The target is a bacterial DUF6908 domain-containing protein.

Target sequence: MMKLYQAFATDLNQLLNSARAVRITVPGYMPLSVEEIGSSGDGYRLVSLCHYGEQNGDLMRDPDIVFLFHNLPDGAAAEPVSFRNDYLGIVQEVYRYDETGRRTHVVPSLKQELKEFARAWLATLREQGFFARTAVREILSP

Starting nanobody, numbered sequentially along the chain: QVQLVESGGGLVQVGGSLRLSCVVSGSSFIIYLMGWYRQAPGKRREMVADIPSSGHANYAGSVKGRFTISRDNAKKTSYLQMNNVKPEDTGVYYCRLLSFGLYWGQGTQVTVSS

Backbone model:
């Protein structure tokens, strides 16, 4: 439902705090990155929410959820549209696009699953202190 | 249907050791974060430790250096090794799973006696 997507947008915008990309550190946890990463095939702003680990010197996403932003009359809404976990070898996308940027395919079960995951994960991040003012916040350059 | 089955709770003497286990069963789900929480009588449930798919564990300050969380991704199992236990470690220990939702086990009692 759009109320939940609006809550995601509120949370992501709070983490970004007017920046386009940030890294947030809470002692003991993997760094959390929130980054504008471009546009979808059909022109919507994409924001990545990603924990990065490290394996043999390589950065590993654990996980990376990409949100697609909608501008609604009553505020922004963020729809989770992809999931990636490099340790588990998982890459999943809700939408496929043709060369002209039109959506050609949707995976409805994944759309529902990512919504539930994003809700649970953002709640967990808040519990862990990533939204607290004591978290160390670093603005990242494009 | 996702189910969490905890084992290993019981009575342990101050300074002793105990190992808790939590097995996740059910359909294929992405298992992102496994954790252990505890609740003493009259207190709120608090985080003890958690461990994501990478194995990069995190601990509450009160247990750091004494407890170790680990996970076996193939067996969908998390473990909590409790060493040098103290009376304040007494409580109900709950397994927690972050997947396509938040899931909790039923809890297992740990009682530290002198």
């Amino acid at each position: 439902m759009m109320k939940l997507y609006q809550a995601f947008a509120t949370d992501l915008n709070q983490l970004l705090n007017s920046a386009r990309a940030v890294r947030i550190t809470v002692p003991g946890y993997m760094p959390l990155s929130v980054e504008e990463i471009g546009s979808s095939g059909d022109g919507y702003r994409l924001v990545s929410l990603c924990h990065y680990g490290e394996q043999n010197g390589d950065l590993m996403r654990d996980p990376d959820i990409v949100f697609l932003f909608h501008n609604l009359p009553d505020g922004a809404a963020a729809e989770p549209v992809s999931f990636r976990n490099d340790y588990l070898g998982i890459v999943q996308e809700v939408y496929r696009y043709d060369e002209t940027g039109r959506r050609t395919h949707v995976v409805p079960s994944l759309k529902q699953e990512l919504k539930e995951f994003a809700r649970a994960w953002l709640a967990t991040l808040r519990e862990q202190g990533f939204f607290a003012r004591t978290a160390v916040r670093e603005i990242l350059s494009p | 249907q996702v189910q969490l089955v905890e084992s290993g709770g019981g009575l342990v003497q101050v300074g002793g050791s105990l190992r808790l286990s939590c097995v996740v069963s059910g359909s294929s789900f992405i298992i992102y974060l496994m954790g252990w929480y505890r609740q003493a009588p009259g207190k709120r449930r608090e985080m003890v430790a958690d461990i994501p798919s990478s194995g990069h564990a995190n601990y509450a300050g009160s247990v750091k250096g004494r407890f170790t969380i680990s996970r076996d991704n193939a067996k969908k199992t998390s473990y909590l090794q409790m060493n040098n236990v103290k009376p304040e470690d007494t409580g109900v220990y709950y397994c927690r799973l972050l997947s396509f939702g938040l899931y909790w086990g039923q809890g297992t009692q740990v009682t530290v006696s002198s």

All structures and effects described here come from computation, not from experiment.

## Step 1

What does D50→F + S54→H do to the starting nanobody?

Prediction: Binding is reduced. In CDR2, S54 hydrogen-bonds to target D62 and rests against Y87, while D50 grazes target Y29 and Q128. The variant has no reliable pose, and either larger side chain could be responsible.

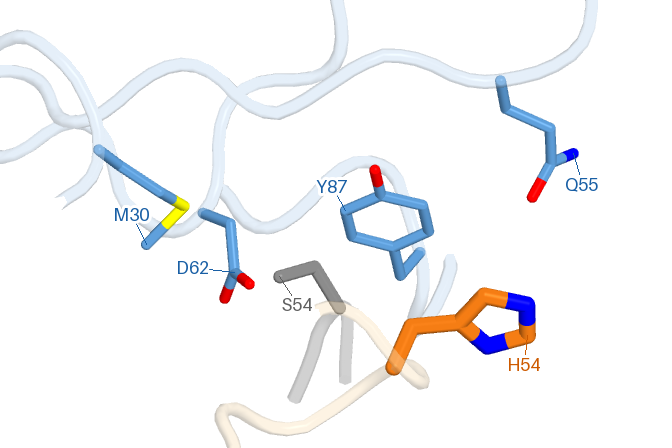
S54→H beside target M30, Q55, D62 and Y87, with the old side chain gray, the new one orange and target residues blue. These views use one predicted model apiece and draw its polar contacts as dashes; only those that persist from model to model count as bonds in the text.

## Step 2

How does A57→P + G101→R fare?

Prediction: This is a poorer predicted binder. A57 in CDR2 only brushes target G28, as G101 in CDR3 does target A120. Both replacements restrict the backbone, but with no dependable pose the cause stays open.

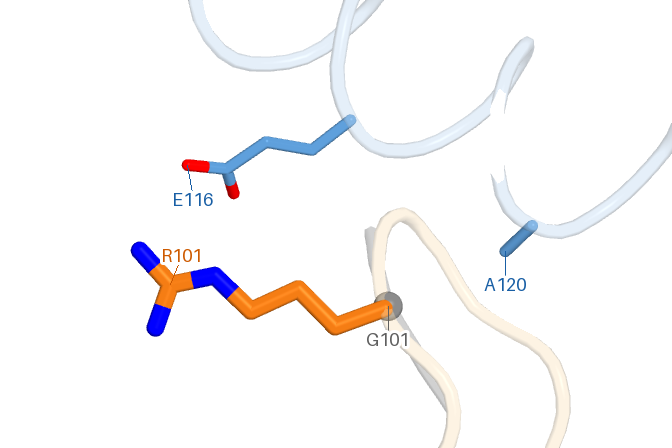
G101→R, overlaid on the earlier pose, near target E116 and A120.

## Step 3

What follows from L33→F in CDR1?

Prediction: Predicted binding is reduced. L33 lies just within reach of target T124 and Q128. A rigid ring may not fit there, though the variant cannot be placed reliably enough to tell.

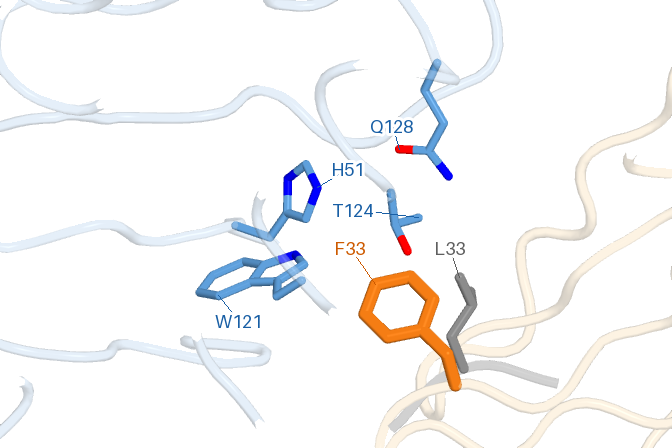
L33→F with target H51, W121, T124 and Q128.

## Step 4

What is the effect of L98→R in CDR3?

Prediction: The nanobody becomes a poorer predicted binder. L98 lies against target A120, W121 and T124, a largely nonpolar helical surface. Burying a charge there is probably costly, although the variant's pose is uncertain.

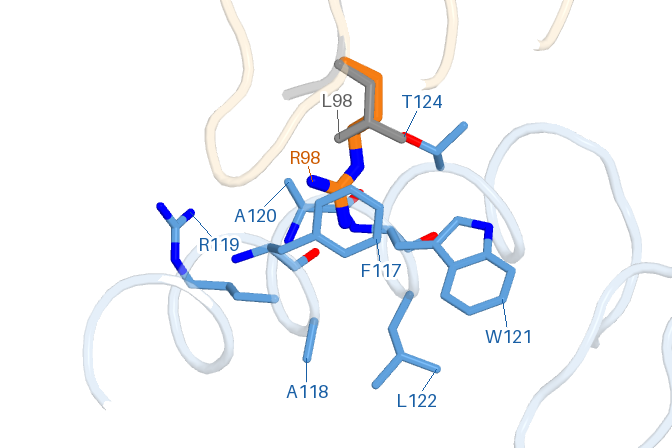
L98→R, overlaid on the earlier pose, with target F117, A120, W121 and T124.

## Step 5

How does D50→G compare with the incumbent?

Prediction: Predicted binding is reduced, and no trustworthy pose emerges. The aspartate's marginal contacts with target Y29 and Q128 do not explain the loss.

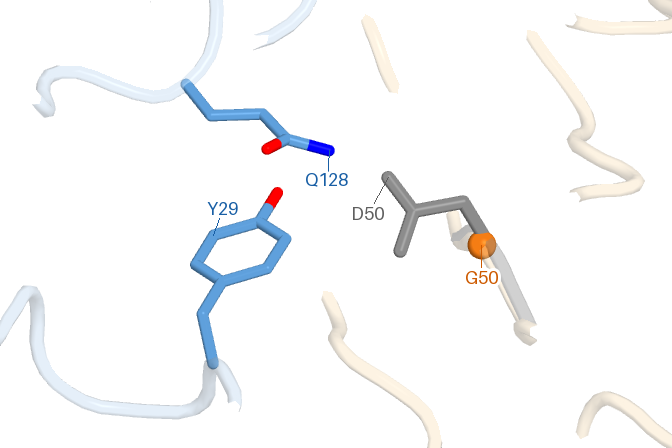
D50→G, overlaid on the earlier pose, near target Y29 and Q128.

## Step 6

What does L102→I in CDR3 change?

Prediction: Predicted binding is improved, and this becomes the incumbent. Both isomers touch target A120, but binder I30 and L98 now also reach target F117. Branching closer to the backbone may seat the loop more snugly.

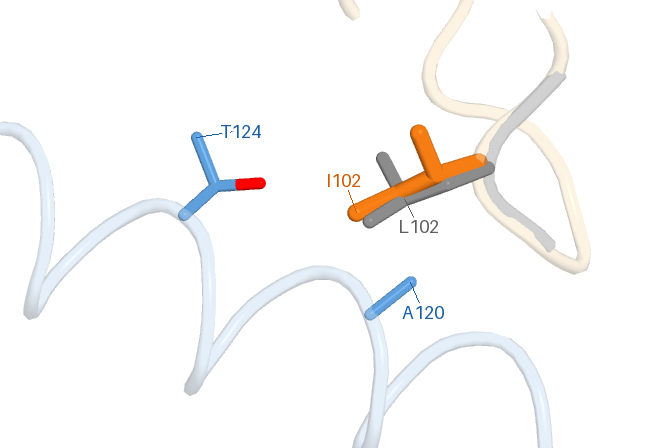
L102→I beside target A120 and T124.

## Step 7

What happens with H56→Q + G101→Y?

Prediction: The result is a much poorer predicted binder, with no reliable pose. It loses the H56 ring that lies against target Y29 and M30, and adds bulk where G101 skims target A120. Their effects cannot be separated.

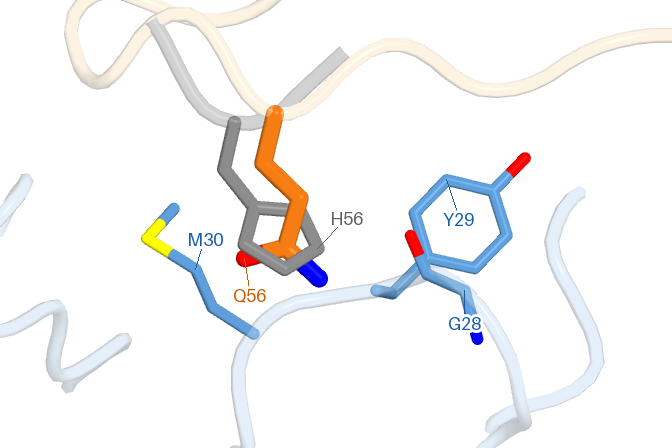
H56→Q with target G28, Y29 and M30.

## Step 8

How does N58→A in CDR2 fare?

Prediction: It gives a better predicted binder and is kept. Alanine retains the contact with target Y29, perhaps sparing the cost of burying a polar amide. The gain comes despite binder I30 leaving target F117 and binder S53 losing its hydrogen bond to target D62.

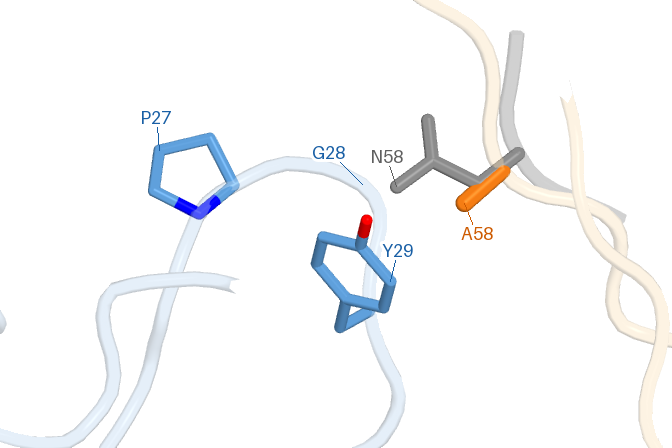
N58→A near target P27, G28 and Y29.

## Step 9

What does L98→M do?

Prediction: Predicted binding is essentially unchanged, so leucine stays. Methionine covers the same target residues, F117, A120 and W121. Together with step 4, this suggests that nonpolar character matters more here than exact shape.

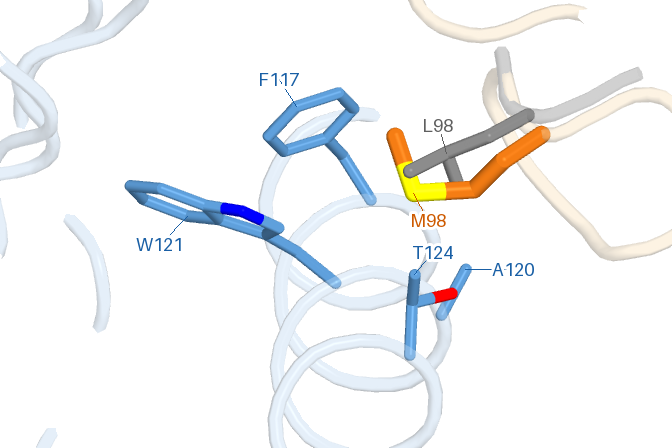
L98→M against target F117, A120, W121 and T124.

## Step 10

What comes of S53→T in CDR2?

Prediction: Predicted binding is improved, and threonine is carried forward. Both residues touch target L88, so no new partner explains the gain. The added methyl group plausibly suits that nonpolar neighbour.

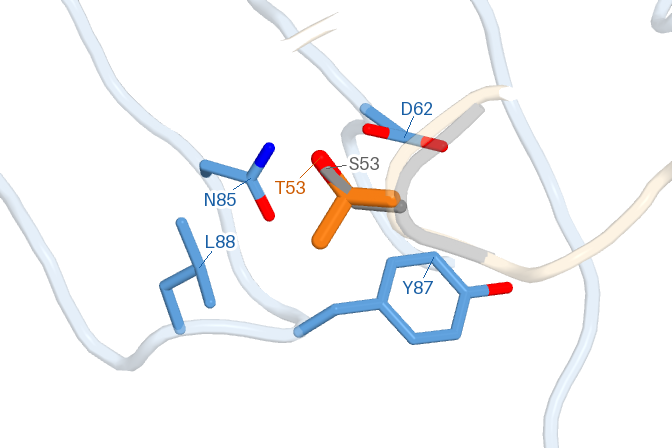
S53→T with target D62, N85, Y87 and L88.

## Step 11

How does T53→I + F100→R compare?

Prediction: The pair makes a better predicted binder and becomes the incumbent. I53 keeps target L88 and adds N85. In CDR3, R100 retains phenylalanine's contact with target E113, forms a salt bridge to E116 and makes a main-chain hydrogen bond with F117. Binder F29 also reaches target F117, while binder Y32 leaves target W121. Nonpolar bulk by a leucine and positive charge by glutamates both make sense, but neither earns the credit alone.

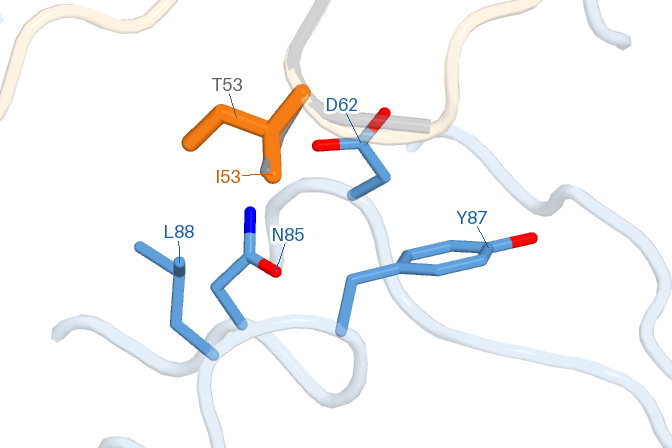
T53→I with target D62, N85, Y87 and L88.

## Step 12

What is the effect of D50→S?

Prediction: Predicted binding is greatly reduced. In the incumbent, D50 hydrogen-bonds to target Q128, whereas the shorter serine only grazes Q128 and Y29. Binder Y32 also loses its hold on target D62. Since glycine fared poorly too, aspartate's reach and carboxylate probably matter.

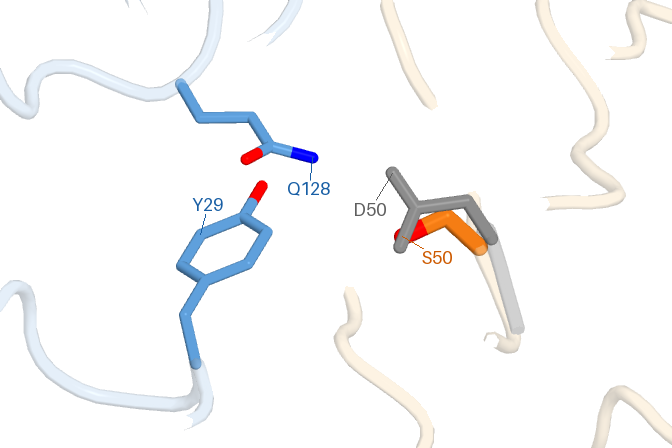
D50→S near target Y29 and Q128.

## Step 13

What follows from S54→R + R100→E?

Prediction: This is a far poorer predicted binder. R54 keeps target Y87 but loses serine's hydrogen bonding to D62. E100 gives up the salt bridge and brings a like charge near target E116. Binder H56 also leaves target Y29 and M30. Either replacement could account for much of the loss.

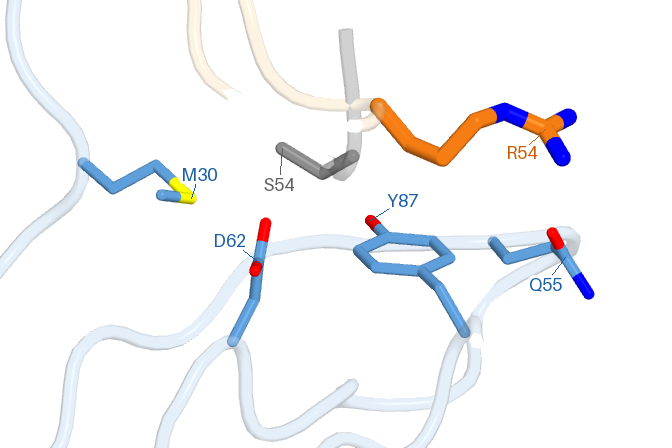
S54→R with target M30, Q55, D62 and Y87.

## Step 14

How does P52→G in CDR2 fare?

Prediction: Predicted binding is about the same, and proline stays. Glycine loses the contact with target M30, and binder S54 lets go of target D62. New links may compensate: a hydrogen bond from binder D50 to target Y29, and a salt bridge from binder R100 to target E113.

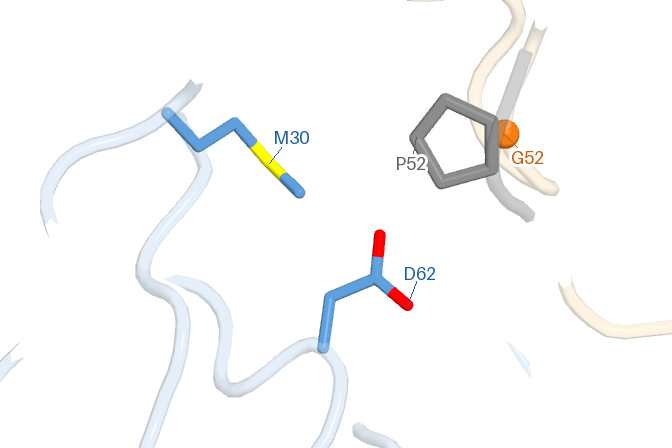
P52→G near target M30 and D62.

## Step 15

What does Y32→W in CDR1 do?

Prediction: It yields a much poorer predicted binder. Y32 hydrogen-bonds to the backbone of target D62 and nestles against D62, P63 and F117. Tryptophan keeps F117 but otherwise lies against target F83, N85 and L88, while binder F29 loses target F117. The new packing apparently cannot replace tyrosine's fit and hydrogen bond.

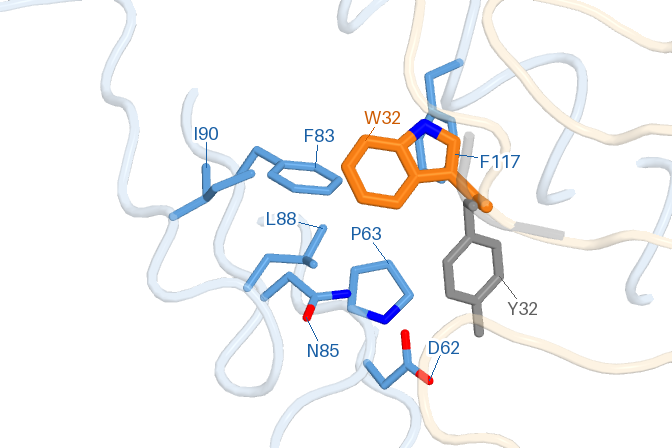
Y32→W among target D62, P63, F83, N85, L88 and F117.

## Step 16

What happens with I53→H + I102→L?

Prediction: Predicted binding is sharply reduced. H53 keeps target L88 but not N85, and L102 touches target A120 just as isoleucine does. Binder F29 leaves target E113 and F117, and binder I30 leaves target F83. Reversing step 6 probably contributes, but histidine's share is unknown.

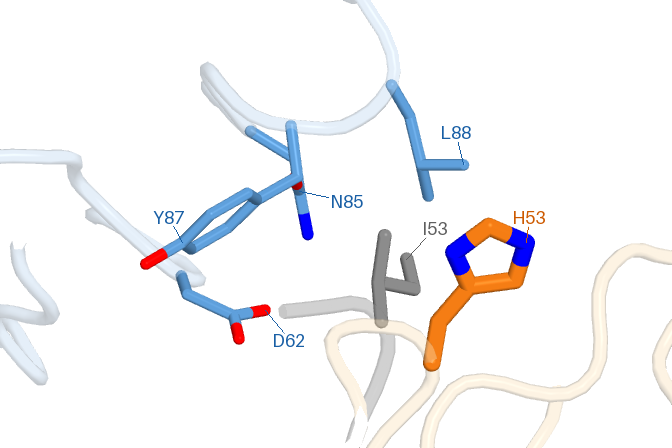
I53→H with target D62, N85, Y87 and L88.

## Step 17

How does F29→A in CDR1 compare?

Prediction: The variant is a poorer predicted binder. The phenylalanine ring covers target E113, L114 and F117, whereas alanine makes no lasting contact. Binder Y32 also loses its hydrogen bond to target D62, so the ring may help position the loop.

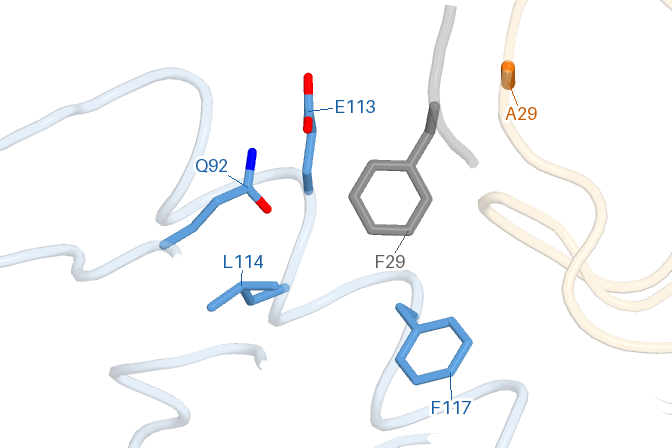
F29→A near target Q92, E113, L114 and F117.

## Step 18

What comes of R96→F in CDR3?

Prediction: Predicted binding is greatly reduced. R96 hydrogen-bonds to target T124 and forms a salt bridge with E127. Phenylalanine can do neither and finds no stable contact, which likely explains the loss. Binder F29, I30 and Y32 lose contacts as well.

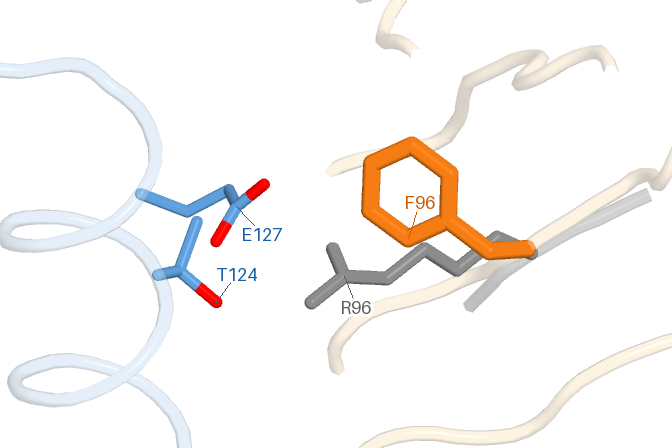
R96→F beside target T124 and E127.

## What the predictions favor

The best design is the incumbent from step 11, carrying S53→I + N58→A + F100→R + L102→I. It is a far better predicted binder than the start, with a confidently modelled interface.

Final sequence: QVQLVESGGGLVQVGGSLRLSCVVSGSSFIIYLMGWYRQAPGKRREMVADIPISGHAAYAGSVKGRFTISRDNAKKTSYLQMNNVKPEDTGVYYCRLLSRGIYWGQGTQVTVSS

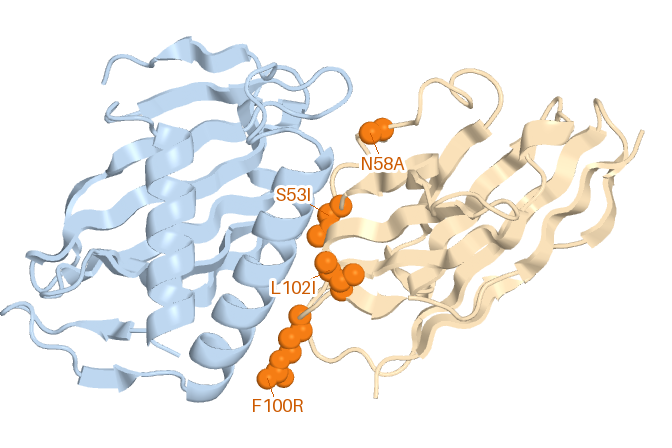
The final complex, with the target pale blue, the binder pale orange and side chains that differ from the start as orange spheres.

Along the target helix spanning E113 to Q128, the predictions favor nonpolar side chains flanked by charged ones. Binder F29 covers target L114 and F117, leucine or methionine at 98 covers F117, A120 and W121, and isoleucine suits 102 better than leucine. Around them, binder R96 pairs with target E127 and binder D50 with target Q128. Binder R100 pairs with target E116, though it was only introduced alongside I53.

On the neighbouring strands and loops, they favor tyrosine at binder position 32 for the backbone of target D62, threonine or isoleucine at 53 against target L88, and alanine at 58 against target Y29. Binder S54 and H56 contact target D62 and Y29 respectively, but neither was replaced alone. Position 52 tolerates glycine.

The predictions argue against larger rings at binder positions 32 and 33, arginine at 98, trimming F29 or D50, and trading the charge of R96 for a ring. Glutamate at 100 and bulky residues at 54 or 101 are also suspect, on evidence from paired replacements only.